# Substitutions in an antibody Fv directed at an acyl carrier protein

The target is an acyl carrier protein from Amycolatopsis: MNTELPKLATVLSTWSDVEPEEIKEDDTLDDLDVDSISRLELTLALRKTFNVEIDEEEIFRAKTVADLLCMIETGKQGAASRE

The starting Fv, with heavy (H:) and light (L:) chains each numbered sequentially: VH: DVKLVESGGGLVKLGGSLKLSCAASGFTVYDYKISWVRQTPEKRLELVATIFRGGDPTYHPDTMKGRFTISRDNAKNTLYLQMSSLKSEDTALYYCARARRLRGETSVYWGQGTTLTVSS VL: DVVMTQTPLSLPVSLGDPASISCRSSQSLVTSSGTNKLHWYLQKPGQSPKLLIYKVSNRASGVPDKFSGSGSGTDFTLKISRVEAEDQGVYFCSQNRSRPWTFGGGTKLEIK

Folding the sequences together gives this model.
Amino acid sequence: MNTELPKLATVLSTWSDVEPEEIKEDDTLDDLDVDSISRLELTLALRKTFNVEIDEEEIFRAKTVADLLCMIETGKQGAASRE
Amino acid sequence: DVKLVESGGGLVKLGGSLKLSCAASGFTVYDYKISWVRQTPEKRLELVATIFRGGDPTYHPDTMKGRFTISRDNAKNTLYLQMSSLKSEDTALYYCARARRLRGETSVYWGQGTTLTVSS
Amino acid sequence: DVVMTQTPLSLPVSLGDPASISCRSSQSLVTSSGTNKLHWYLQKPGQSPKLLIYKVSNRASGVPDKFSGSGSGTDFTLKISRVEAEDQGVYFCSQNRSRPWTFGGGTKLEIK
């Protein structure tokens, strides 16, 4: 989980004005300016960056960076299944 | 150390075209969300366009769609605003702006702006 | 589009007196996490706008504590406890809750 935070923070910096090194697990996506429209693009970016399966519906309901980290971990099972 | 310098403004006739530039230093334009905001002669502020990190996606309010295109040149660390079919209401001071949050504090960096005047 | 309405449009104030500026939005600015995406800018004469307050009540870097913000939902207020000559300018509220992101029409604060 924590080893993926720097990489996730870089992706989140697409939409957020927060510097990547300042993004923390307990930050909410709303505070990072990741709105509902951005979440579709976030889903695509996470799939590409982490090479994982990500549930779009879960991304729309995610509240914090920690929620995204959990989704990335879960999605690694889906990516491994495809190989 | 963050700096934004707009240029390319001038006098243009109705229906004409003009390309504005926003030269950035102290950060890489590829890595950040940057917006064009204009200020009308009545001092109203309006969002014109936003380019997000990576340059894909971009955003324009409906009133700007089809007439304005935001783009970037990463080698020159510069954003552009291509404007066409200009109307009198496009007369404004055009800024580029970038926000930054560091150590729990938020700052917004604006250029000095470049003026577009649309005449009949 | 979310319309941001500021009152008053012009605010003459005696030096040292308090000032209060209202901003009303046509739609709620609250998010599901309870934050309100309402911000305040000050544009001093001859300058570009500067962020003053973000998310209703958080002062930006270098902003003195005589500036305070309050409100929720659709009604927001900026207060200045003691107006000084350097506070003159146009104050704008803005929202980034819903696209397109919009600004209020501005309130010009002047020392009378």
């Amino acid at each position: 989980m924590n080893t993926e935070l720097p990489k996730l923070a870089t992706v989140l910096s697409t939409w957020s004005d927060v510097e990547p090194e300042e993004i923390k697990e307990d930050d909410t996506l709303d505070d990072l300016d990741v709105d509902s429209i951005s979440r579709l693009e976030l889903t695509l970016a996470l799939r590409k960056t982490f090479n994982v399966e990500i549930d779009e519906e879960e991304i729309f309901r995610a509240k914090t960076v920690a929620d995204l980290l959990c989704m990335i971990e879960t999605g690694k099972q889906g990516a491994a299944s495809r190989e | 150390d963050v700096k934004l310098v707009e240029s390319g403004g001038g006098l243009v006739k109705l229906g004409g075209s003009l390309k504005l530039s926003c030269a950035a230093s102290g950060f890489t334009v590829y890595d950040y969300k940057i917006s064009w905001v204009r200020q009308t002669p009545e001092k109203r502020l309006e969002l014109v366009a936003t380019i997000f990190r990576g340059g894909d996606p971009t955003y324009h309010p409906d009133t700007m769609k089809g007439r304005f295109t935001i783009s970037r040149d990463n080698a020159k660390n510069t954003l552009y605003l291509q404007m066409s079919s200009l109307k009198s209401e496009d007369t404004a001071l055009y800024y580029c702006a970038r926000a930054r949050r560091l150590r729990g504090e938020t700052s917004v960096y604006w250029g000095q702006g470049t003026t577009l005047t649309v005449s009949s | 589009d979310v319309v941001m309405t500021q009152t008053p449009l012009s605010l003459p104030v005696s030096l040292g007196d308090p000032a209060s500026i209202s901003c009303r939005s046509s739609q709620s600015l609250v998010t599901s996490s309870g934050t309100n995406k309402l911000h305040w800018y000050l544009q001093k004469p001859g300058q570009s706008p500067k962020l003053l307050i973000y998310k209703v009540s958080n002062r930006a870097s270098g902003v003195p504590d005589k500036f305070s913000g309050s409100g929720s939902g659709t009604d927001f207020t900026l207060k200045i406890s003691r107006v000084e000559a350097e506070d003159q300018g146009v104050y704008f509220c803005s929202q980034n809750r819903s696209r397109p992101w919009t600004f209020g029409g501005g309130t010009k604060l002047e020392i009378k």

All structures and outcomes described here are computed rather than measured, and real binding may differ.

## H:R53Y

The predicted effect of H:R53Y on binding is strongly detrimental. In CDR-H2, H:R53 lies against target S13 and T14 and forms a backbone-to-backbone hydrogen bond with T14. The tyrosine candidate cannot be placed reliably, so a poor fit of the rigid ring against this helix is only an inference.

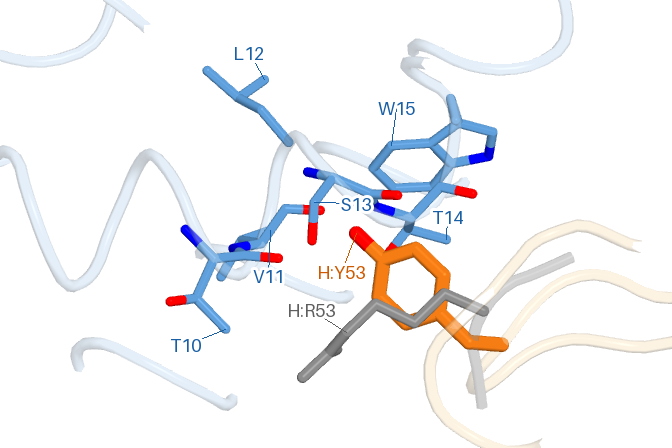
H:R53Y laid onto the earlier pose near target S13 and T14, with the old side chain gray, the new one orange and target residues blue. Each close-up shows one of several predicted models, with close polar atoms joined by dashes; some don't hold up in repeat predictions, and the text doesn't count them.

## H:R100A

For engagement of the target, the expected outcome of H:R100A is essentially no change. Alanine at this CDR-H3 position gives up a salt bridge and packing with target E19, and only grazes D17 and E19, while L:S33 gains contact with target T28. The bridge appears dispensable, but the substitution is not kept.

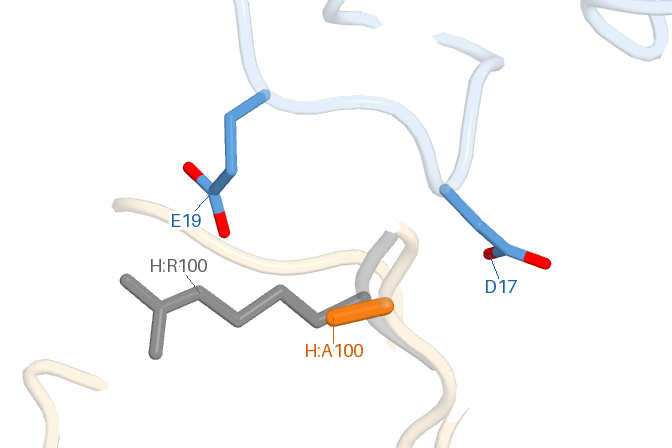
H:R100A beside target D17 and E19.

## H:R100N

With H:R100N, the binder is predicted to perform like the running best. Asparagine still rests against target E19, replacing the salt bridge with a hydrogen bond, and L:S33 again meets target T28. Positive charge thus seems optional here, although arginine stays.

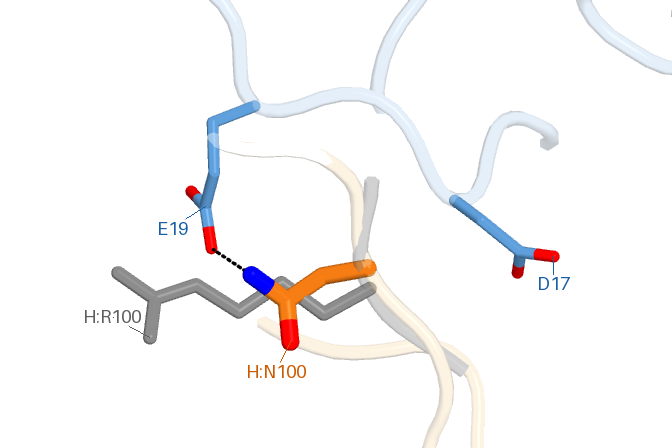
H:R100N with target D17 and E19.

## H:R103Y

The H:R103Y candidate underperforms the running best in the prediction. H:R103, in CDR-H3, hydrogen-bonds to target E22 through its backbone, and the variant yields no dependable structure of the complex. Tyrosine could in principle make the same bond, so the loss may instead reflect weaker attraction to an acidic surface or an altered loop shape.

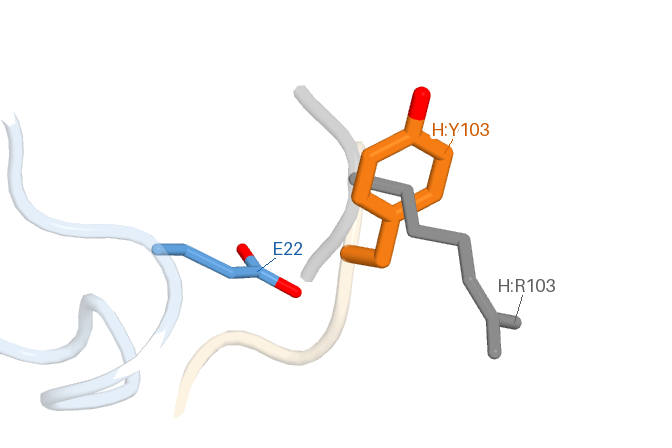
H:R103Y near target E22.

## L:S33L

L:S33L produces much weaker predicted binding. The small CDR-L1 serine sits at the very edge of contact with target T28 and D30, whereas leucine leaves the binding arrangement uncertain. A bulky hydrocarbon plausibly suits this polar patch poorly.

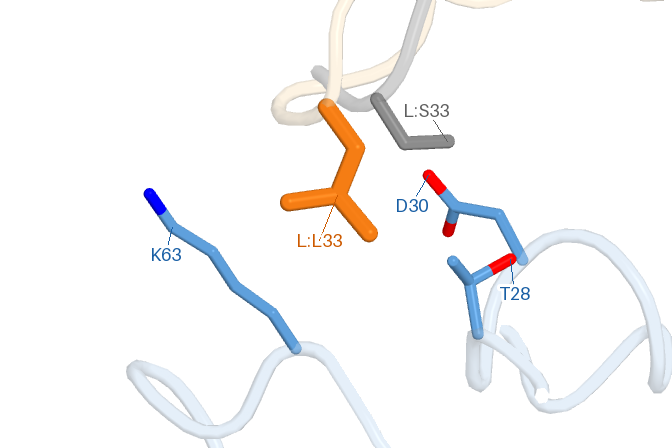
L:S33L near target T28, D30 and K63.

## L:T31L

The modelled effect of L:T31L on binding is neutral. Leucine contacts target D30 as threonine does, although hydrogen bonds from L:K37 to the target D30 backbone and from L:N96 to target D33 disappear. This CDR-L1 position appears to have room for leucine without benefiting from it, and threonine remains.

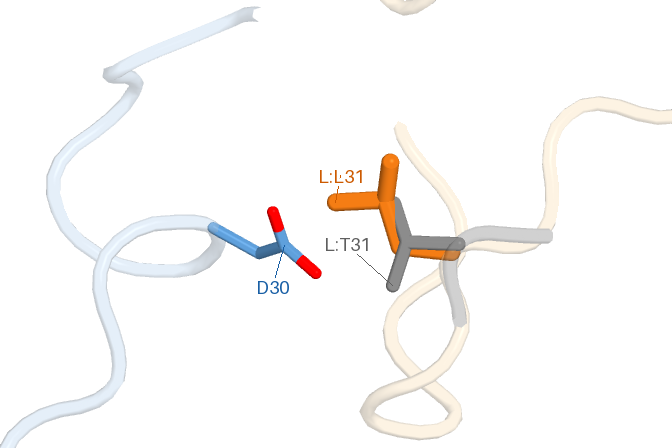
L:T31L beside target D30.

## H:P57I

The computed outcome of H:P57I is an improvement in target engagement. The CDR-H2 proline makes no consistent contact, whereas isoleucine packs against target W15 and E41; L:S33 also gains contact with target T28. The branched hydrocarbon probably helps by covering part of the tryptophan, a nonpolar feature in a largely acidic site. This candidate becomes the running best.

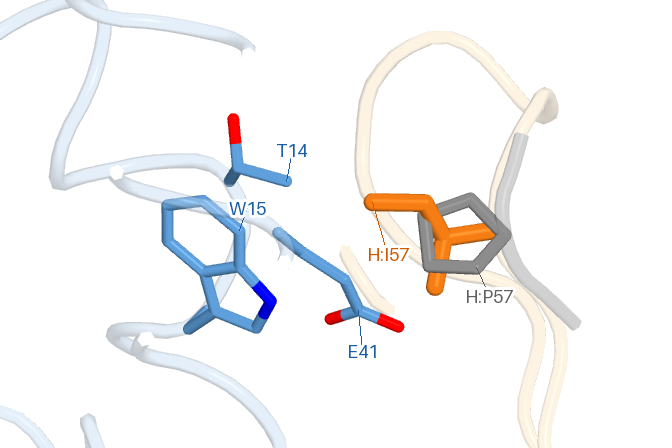
H:P57I with target T14, W15 and E41.

## H:R101Q

Carrying H:R101Q, the binder is expected to outperform the running best. In CDR-H3, glutamine preserves arginine's backbone-to-backbone hydrogen bonds with target D17 and E19 and its packing against V18.

The differences lie in the light chain. L:K37 gains a hydrogen bond to the target D31 backbone and L:R97 a salt bridge with target D30, while L:S33 loses its contact with target T28 and L:T35 its bond to target D31. The shorter, neutral side chain may let the light chain settle more favorably against these aspartates. H:R101Q is carried forward with H:P57I.

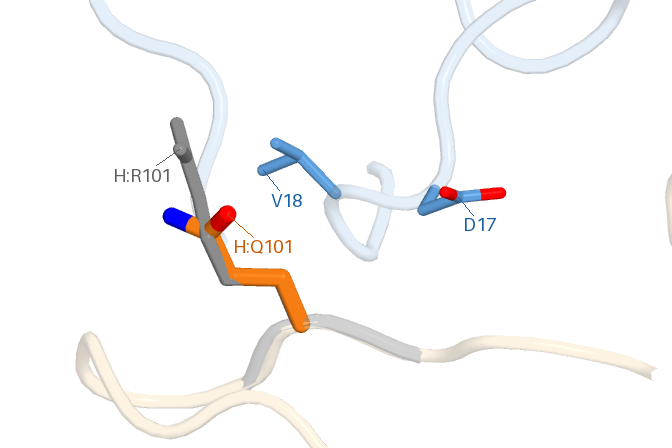
H:R101Q beside target D17 and V18.

## H:Y32R

In predicted standing, H:Y32R roughly matches the running best. The CDR-H1 hydrogen bond to target E19 becomes a salt bridge, H:R98 also pairs with E19, and L:T35 regains its bond to target D31. However, H:R53 loses hydrogen bonds to target S13 and T14, and H:I57 leaves target W15. Gains and losses seem to cancel, and tyrosine is retained.

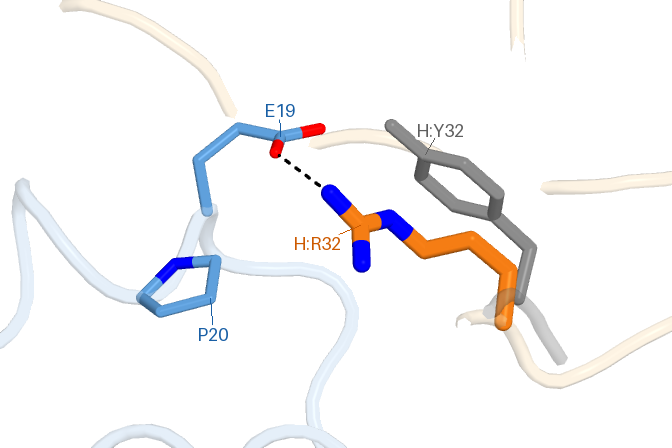
H:Y32R near target E19 and P20.

## H:L102F

What H:L102F produces in the model is far weaker binding. The CDR-H3 leucine rests on target E19, but with phenylalanine no trustworthy placement emerges. The broad, rigid ring may be hard to accommodate against this stretch of the target.

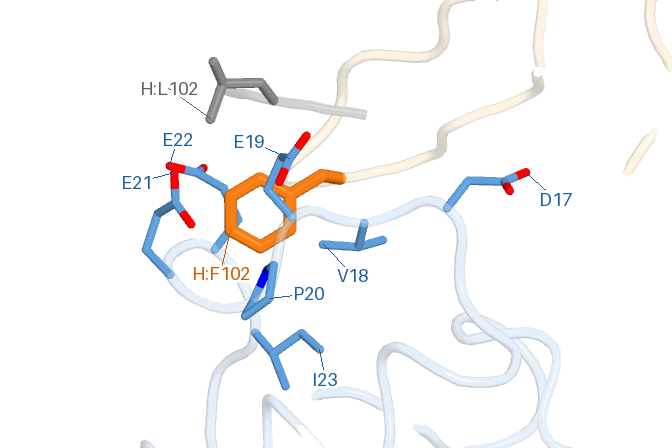
H:L102F laid onto the earlier pose, alongside target D17 through I23.

## L:N96L

L:N96L has a neutral effect on predicted binding. Both asparagine and leucine at this CDR-L3 position merely brush target D33, which suggests a peripheral role. L:K37 loses its hydrogen bond to the target D30 backbone at no evident cost, and the running best is unchanged.

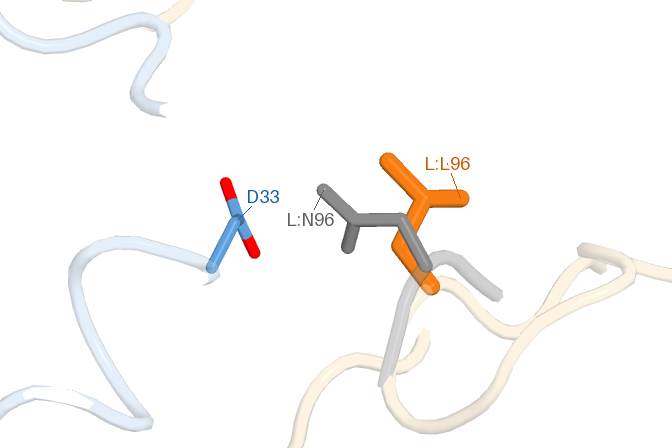
L:N96L beside target D33.

## H:T106W

For H:T106W, the expected outcome is improved engagement of the target. Threonine at this CDR-H3 position has no stable contact, while tryptophan both lies against target D17 and hydrogen-bonds to it. The indole offers reach, a broad surface and an NH donor, a combination that likely suits the aspartate. Although H:R100 loses its packing against target E19, the substitution joins the running best.

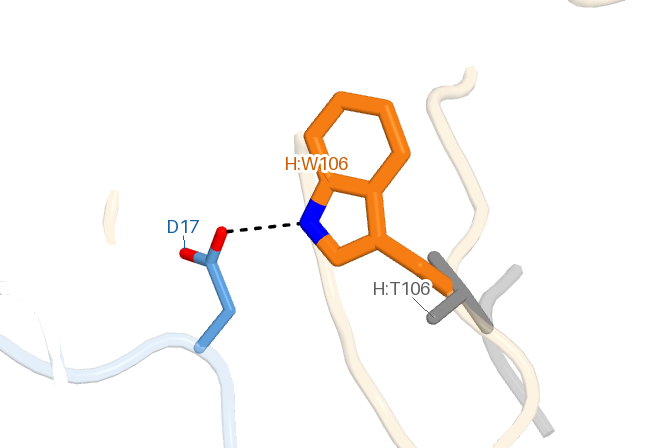
H:T106W with target D17.

## H:L102R

With H:L102R, the modelled binder performs much like the running best. Arginine lies against target E19 as leucine does, without forming a salt bridge, and is not adopted. Since arginine is tolerated and phenylalanine is not, shape and flexibility may matter more here than length or charge.

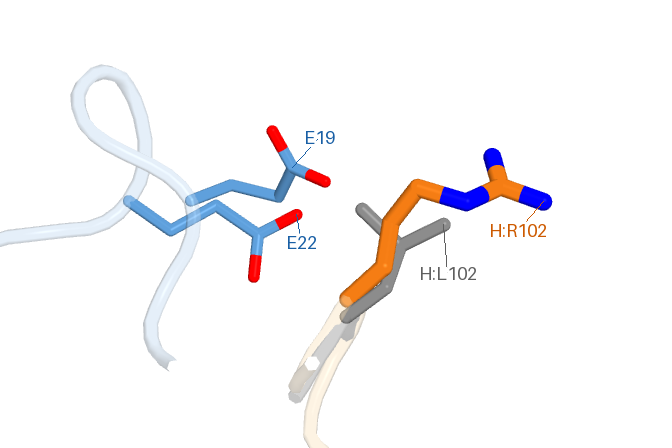
H:L102R near target E19 and E22.

## L:S33T

The L:S33T candidate is predicted to fall short of the running best. Serine by now hydrogen-bonds to target D31; threonine keeps that bond and adds packing against T28 and D31. Elsewhere, H:Y32 and H:R100 gain contacts with target E19, and H:L102 with target E22, but L:R99 loses its salt bridge with target D35.

The extra methyl group may shift the Fv enough to trade a valuable ion pair for lesser contacts. Together with the leucine result, this suggests that the position needs to stay small.

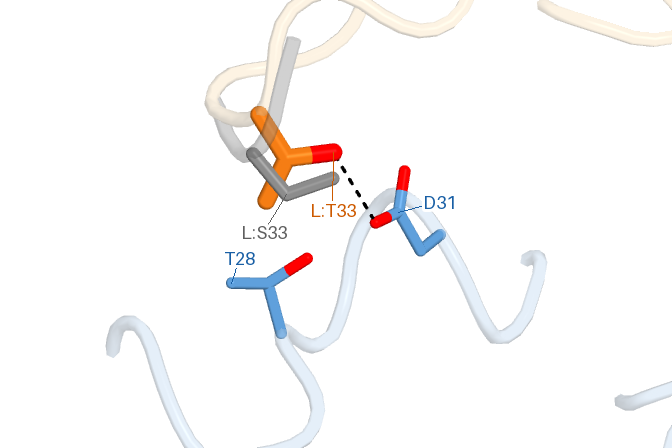
L:S33T beside target T28 and D31.

## H:Q101R

H:Q101R, which restores the starting residue, gives much weaker computed binding. Arginine keeps the packing against target D17 and V18 and the backbone bond with D17, but the backbone bond with E19 is lost. H:W106 also stops packing against target D17, and new hydrogen bonds from L:T35 to target D31 and L:N96 to target D33 do not compensate. The longer side chain may disturb the seating of CDR-H3. Glutamine, preferred both with and without H:W106, stays.

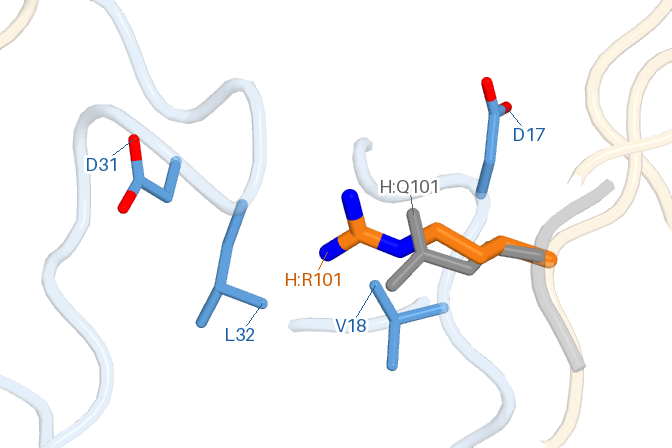
H:Q101R with target D17, V18, D31 and L32.

## H:P57I, H:R101Q and H:T106W together

The best design overall combines these three substitutions: VH: DVKLVESGGGLVKLGGSLKLSCAASGFTVYDYKISWVRQTPEKRLELVATIFRGGDITYHPDTMKGRFTISRDNAKNTLYLQMSSLKSEDTALYYCARARQLRGEWSVYWGQGTTLTVSS VL: DVVMTQTPLSLPVSLGDPASISCRSSQSLVTSSGTNKLHWYLQKPGQSPKLLIYKVSNRASGVPDKFSGSGSGTDFTLKISRVEAEDQGVYFCSQNRSRPWTFGGGTKLEIK

It is predicted to bind far better than the starting Fv, with moderate confidence in the modelled interface.

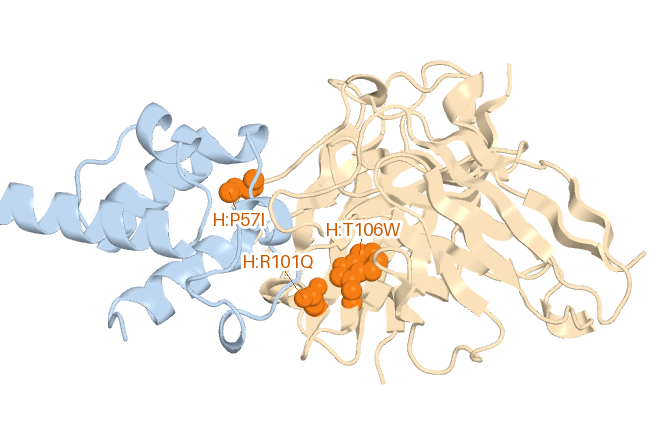
The whole final complex, with the target pale blue, the binder pale orange and the side chains of H:I57, H:Q101 and H:W106 as orange spheres.

The predictions favor a binder that meets this acidic target with hydrogen-bond donors and well-placed positive charges, while covering target W15 with nonpolar side chains at H:F52 and H:I57. Along target D17 to E19, they favor a neutral glutamine at H:101 pairing backbone to backbone, a tryptophan at H:106 against D17, and leucine or arginine at H:102. The modelled interface also holds salt bridges from H:K33 to target D17 and from L:R97, L:K37 and L:R99 to target D30, D33 and D35, respectively, though none of these binder residues is tested by substitution.

Positive charge is not uniformly useful: arginine is preferred to tyrosine at H:53 and H:103, makes little difference at H:32, H:100 and H:102, and is disfavored at H:101. Beyond that arginine, the predictions argue against tyrosine at H:53 or H:103, phenylalanine at H:102, and enlarging the serine at L:33.